We started from an 82-residue minibinder that sat against its target, a DUF3219 domain-containing protein from Bacillales, by way of a helix and a strand.

Here was the target: MTKTTLWIDDTEIHASNFKEETNDQSCPHQQKRKVSFDFKVTSEEYHHIATLLYKMNFCIRIPTLEAKFNASISDYSTSITDLYKPNQVADYHLELVEKD

And here was the starting design: NNLKKELGEYGTMPFVIYLQERLIRMAKKGKSLNYMKREAEKIVPDNWEFEASEEGPKTWLFRLRSPLGITFRIYIAKPKHQ

Predicted structure:
């Protein structure tokens, strides 16, 4: 289980199951980063995260990789498992691909 | 009606999040999968793909695909007494 802290724009995300891969290894000048990860969002955080994701495009910072790049969403899923508690937590999965 | 169509054509994440909130609200009210599917079909634009299905014994899956080919999955736990 790979955990890391990253930023989507100015929002700190405590990511789990973090994975990085690089697209198109045959052309280094067109090589694009791809990252995927999971994170939890509480009911208190939900609106902030929702409006953050409206943009589809973000500046991503991942200090452990010394990485900073612009990215867009290429895969999205959410799992809402406890509908009957006031402080429910949603599980988010994002895949982000570097854009030009 | 026109707003829903325009959002689906141009506003990908606002539409996905709007649908997600509607589905959560219906599930909390105890609506059936078929009811929620029909309600979602009323607001999903024609140029999107949409499917509502059972995903194992405890979970419903609502899957969308945008005109750009991006897949969005919303997993919602089934009501325990229905």
């Amino acid at each position: 289980m790979t955990k890391t802290t990253l930023w989507i724009d100015d929002t700190e995300i405590h990511a789990s199951n973090f994975k990085e891969e690089t697209n198109d290894q045959s052309c280094p000048h067109q090589q694009k980063r791809k990252v995927s990860f999971d994170f939890k969002v509480t009911s208190e955080e939900y609106h902030h995260i929702a409006t953050l994701l409206y943009k589809m495009n973000f500046c991503i910072r991942i200090p452990t990789l010394e990485a900073k790049f612009n990215a867009s969403i290429s895969d999205y899923s959410t799992s809402i498992t406890d509908l009957y508690k006031p402080n429910q937590v949603a599980d988010y999965h994002l895949e982000l691909v570097e854009k030009d | 009606n026109n707003l829903k169509k325009e959002l689906g054509e141009y506003g990908t994440m606002p539409f996905v999040i709007y649908l997600q909130e509607r589905l959560i609200r219906m599930a909390k009210k105890g609506k059936s999968l078929n009811y929620m599917k029909r309600e979602a079909e009323k607001i999903v634009p024609d140029n999107w793909e949409f499917e509502a299905s059972e995903e194992g014994p405890k979970t419903w899956l609502f899957r969308l695909r945008s005109p750009l080919g991006i897949t969005f999955r919303i997993y919602i736990a089934k009501p325990k007494h229905q």

The binder's third strand paired backbone to backbone with target Y76, T78 and I80, while binder R73 formed a salt bridge with target D75. The binder's first helix lay across the target's helical residues Y46, A50, L53 and Y54 and reached its loop at L83. All structures and outcomes here were predictions, with no affinity measurements behind them. Each mutant was made from, and compared with, the best design so far, which I'll call the incumbent.

We began with I70→H, in the binder's third strand, where isoleucine rested against target S74. The result was a predicted loss. Histidine only grazed target I73 and S74. Binder T71 gained a hydrogen bond to target D75, but those from binder Q20 to target T78 and binder A77 to target I80 disappeared, suggesting that a more polar residue here unsettled distant parts of the interface.

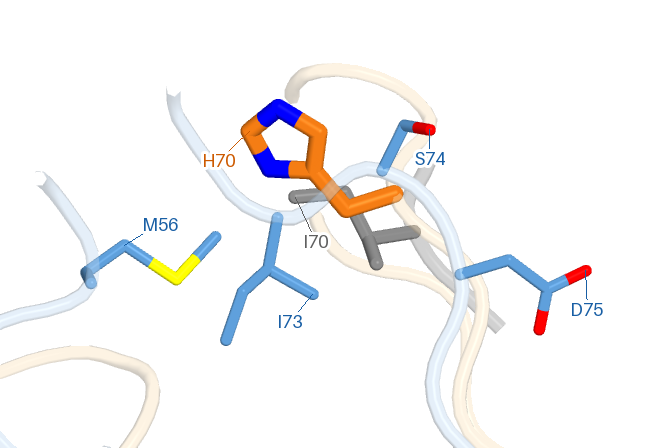
I70→H is shown with the old side chain in gray, the new one in orange, and target M56, I73, S74 and D75 in blue. Throughout, dashed lines are the polar contacts of just the one model drawn; the text counts only contacts that most of the models share.

M13→L changed a residue of the binder's helix that nestled among target L53, Y54, M56, I73 and Y76. This mutant was predicted to bind far more weakly. Leucine kept those neighbors except I73, and binder I76 picked up target L83. Perhaps a shorter, branched chain could not follow this hydrophobic surface as flexible methionine did.

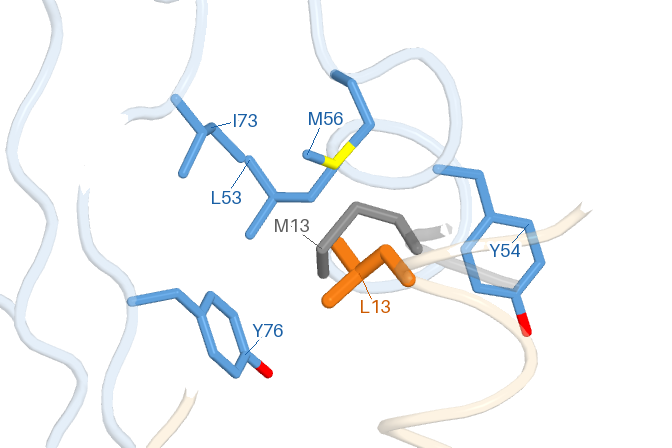
M13→L appears among target L53, Y54, M56, I73 and Y76.

A turn along the helix, V16→D replaced a valine that leaned on target Y76. The predicted loss was large. Aspartate hydrogen-bonded to that tyrosine, while binder Q20 lost its bond to target Y46. The new bond probably could not repay the cost of partly burying a charge.

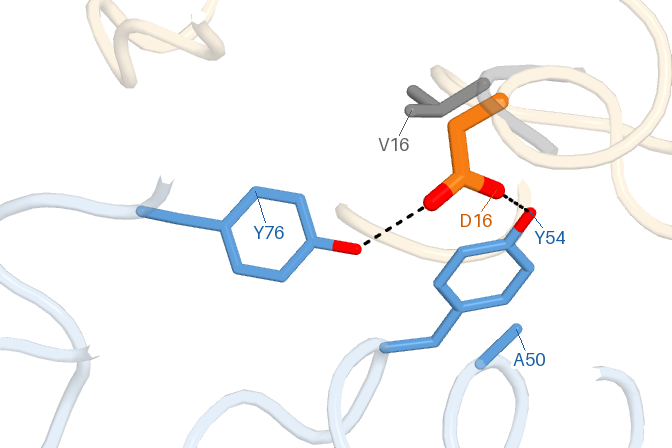
V16→D is seen near target A50, Y54 and Y76, with the old binder laid onto the new pose.

Binder F72 also touched target Y76, from the strand, and the edit there was F72→L. It was predicted to be strongly deleterious. The mutant could not be placed reliably on the target, so I can only speculate that the aromatic ring supplied packing that leucine could not.

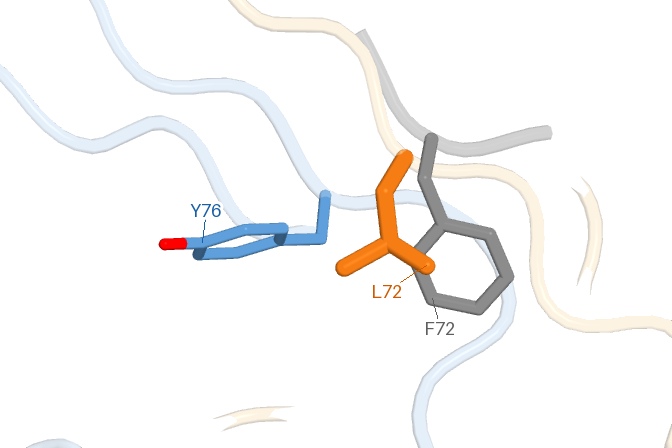
F72→L is shown beside target Y76.

With I17→W we returned to the binder's helix, where isoleucine lay against target A50 and Y54. Binding was predicted to be much weaker. Tryptophan contacted target Y46, H47 and A50 and hydrogen-bonded to Y46, but left Y54. The bulky ring apparently did not fit the spot isoleucine had filled.

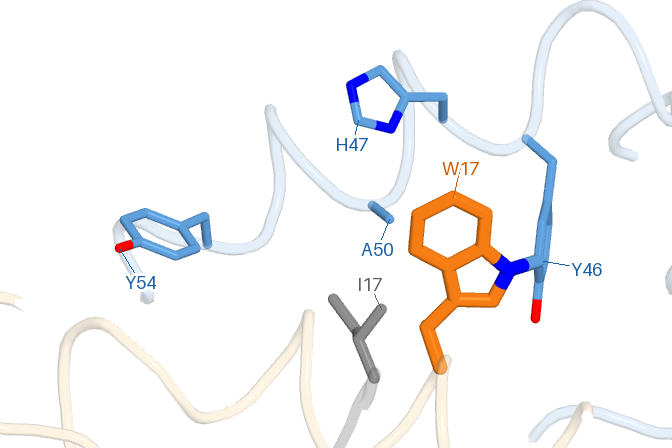
I17→W appears with target Y46, H47, A50 and Y54.

T71→S altered a binder strand residue whose backbone bonded to that of target Y76. The edit was predicted to be neutral, and the incumbent stayed. Serine kept the bond, and binder E9 gained a salt bridge to target K99. A residue working through its backbone presumably had little need of threonine's methyl group.

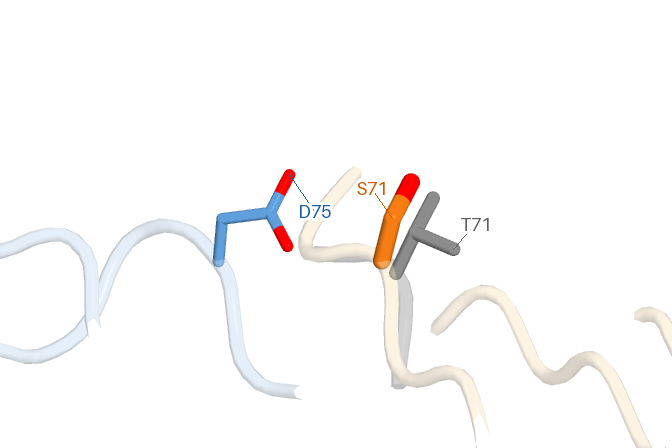
T71→S is drawn next to target D75.

In the binder's helix, T12→W enlarged a residue that only brushed target M56. This brought a predicted loss. Tryptophan did settle against M56, so the contacts offered no clear explanation.

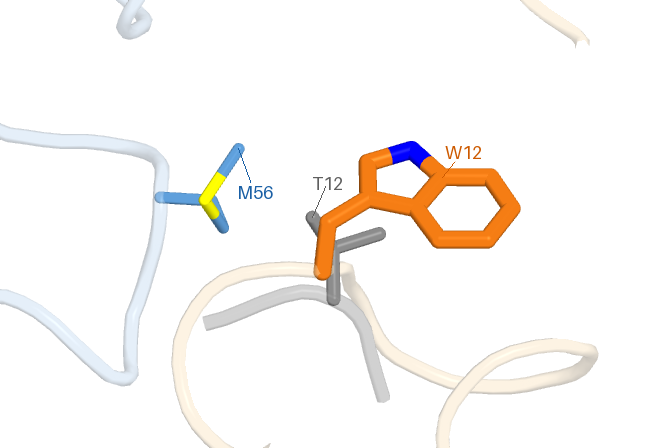
T12→W is shown with target M56.

M13→V revisited the binder methionine surrounded by target L53, Y54, M56, I73 and Y76. The outcome was a large predicted loss. No dependable bound arrangement emerged, but valine, short and branched close to the backbone, plausibly lacked the reach and flexibility for this site.

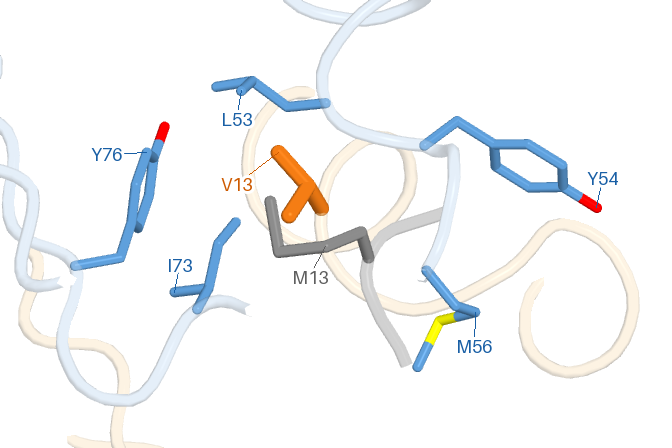
V13 from M13→V is shown among target L53, Y54, M56, I73 and Y76.

M13→Q offered that same target patch an unbranched chain of about methionine's length. This mutant was predicted to bind far more weakly, and its placement was again uncertain. Length alone seemed insufficient, probably because a polar amide is costly to bury among hydrophobic groups.

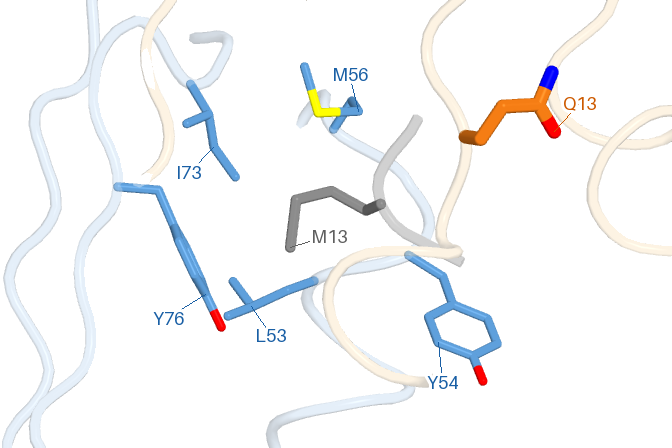
M13→Q is laid onto the earlier design's pose, near target L53, Y54, M56, I73 and Y76.

Far along the binder's helix, K28→R replaced a lysine lying against target L83. Predicted binding was essentially unchanged, so the edit was not kept. Arginine hydrogen-bonded to the backbone of L83 and rested on target Y84, apparently an even trade.

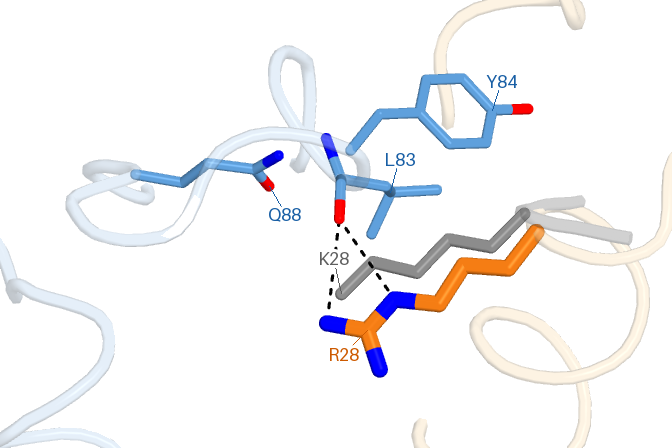
K28→R appears beside target L83, Y84 and Q88.

Y75→R changed a binder strand residue that paired with the backbone of target T78 and I80 and touched S79. It was predicted to be beneficial, and this mutant became the incumbent. Arginine preserved those contacts, while binder I76 now met target L83 and binder P79 met target Y84. The benefit may have been indirect, with the end of the strand settling closer to the target's loop.

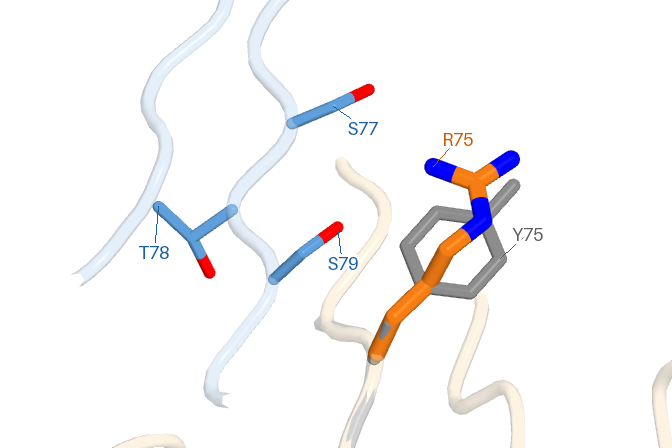
Y75→R is shown alongside target S77, T78 and S79.

With R75 carried forward, A77→P replaced a binder alanine that bonded to the backbone of target I80 and touched T81. There was no appreciable predicted change, and alanine stayed. Proline, which has no amide hydrogen, gave up the bond but packed against target I80 and L83, and binder P79 left target Y84. The new packing may have roughly offset those losses.

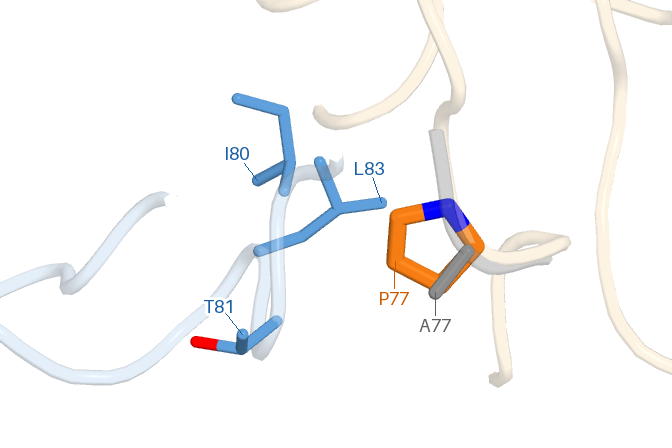
A77→P appears with target I80, T81 and L83.

K28→M removed the charge from the binder lysine beside target L83. This was predicted to be neutral and was not retained. Methionine lay on target Y84 instead, while binder P79 lost its contact there. Taken with the arginine mutant, this suggested that a long side chain could serve here with or without charge.

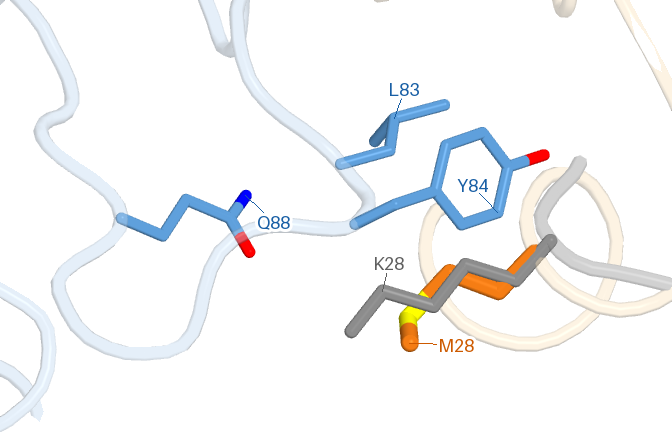
K28→M is drawn near target L83, Y84 and Q88.

E55→D shortened a binder loop residue that had no lasting contact with the target. The mutant was predicted to bind about as tightly as the incumbent, which remained. Aspartate also stayed clear of the target, the likely reason it mattered little, although binder P79 again slipped off target Y84.

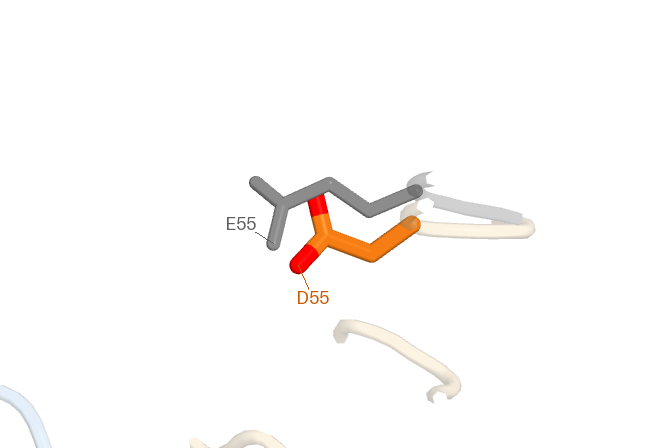
E55→D is shown with no target residue close enough to draw.

M13→F put a ring where the incumbent's methionine touched target L53, I73 and Y76. A large predicted loss followed. Phenylalanine reached target L53, Y54, M56 and Y76, but not I73. Binder I17 shifted from target Y54 to Y46, binder E21 lost its hydrogen bond to Y46, and binder I70 left target S74. The rigid ring probably displaced its neighbors, again pointing to a need for a flexible, nonpolar chain.

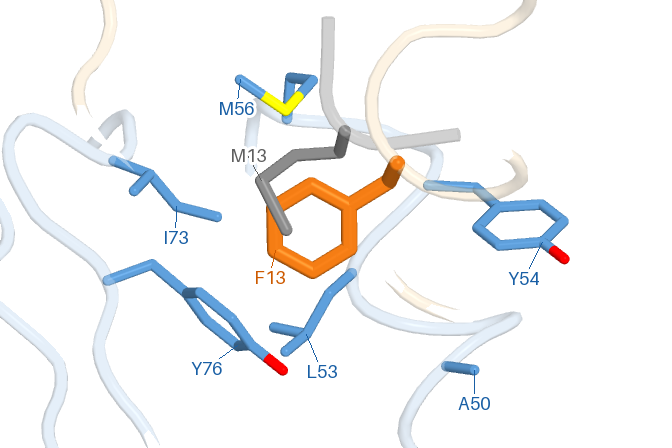
M13→F appears among target A50, L53, Y54, M56, I73 and Y76.

Next door in the binder's helix, P14→R replaced a proline resting on target Y54. This gave a predicted gain and a new incumbent. Arginine kept that contact, binder Y10 joined it on Y54, and binder E9 hydrogen-bonded to target N57. Removing proline may have let the helix sit more comfortably, though arginine's long chain could also have helped. Binder M13 lost target I73, so that contact alone was unlikely to explain the earlier results at position 13.

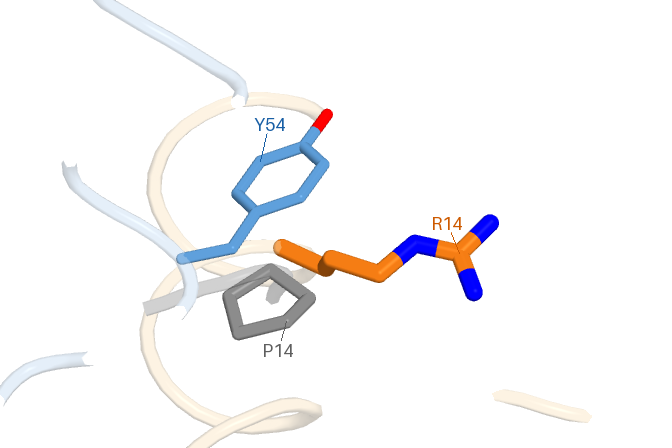
P14→R is shown beside target Y54.

The best design overall therefore carried Y75→R and P14→R. It was predicted to bind far more tightly than the start, with a confidently modelled interface.

Its sequence was: NNLKKELGEYGTMRFVIYLQERLIRMAKKGKSLNYMKREAEKIVPDNWEFEASEEGPKTWLFRLRSPLGITFRIRIAKPKHQ

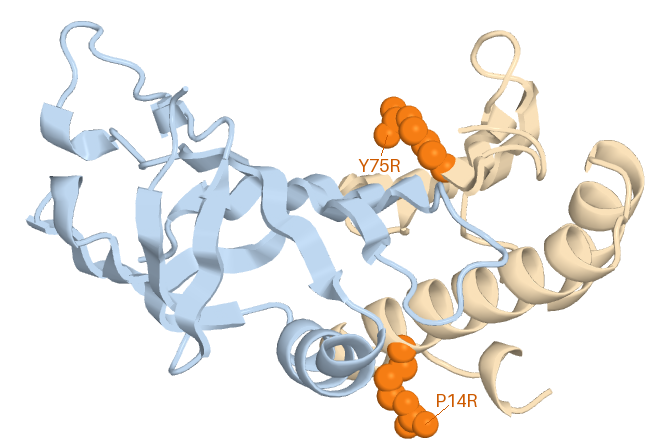
The whole final complex shows the target in pale blue and the binder in pale orange, with the side chains from P14→R and Y75→R as orange spheres.

So what did this target want from a binder? The predictions favored a strand paired with target Y76, T78 and I80 through the backbone of binder positions 71, 73, 75 and 77, beside a helix covering the target's hydrophobic patch. The most sensitive binder side chains gathered around target Y54 and Y76: flexible, nonpolar methionine at 13, compact hydrophobic residues at 16 and 17, and an aromatic ring at 72. Isoleucine was preferred to histidine at 70, and arginine to the original residues at 14 and 75, though neither arginine formed a salt bridge with the target. Binder Q20, E21, I24 and R73 also lined the interface, but their preferences went untested.

The predictions tolerated the edits tried at binder positions 28, 55, 71 and 77. They argued against branched, aromatic or polar replacements at 13, a negative charge at 16, tryptophan at 12 or 17, and trading the ring at 72 for leucine.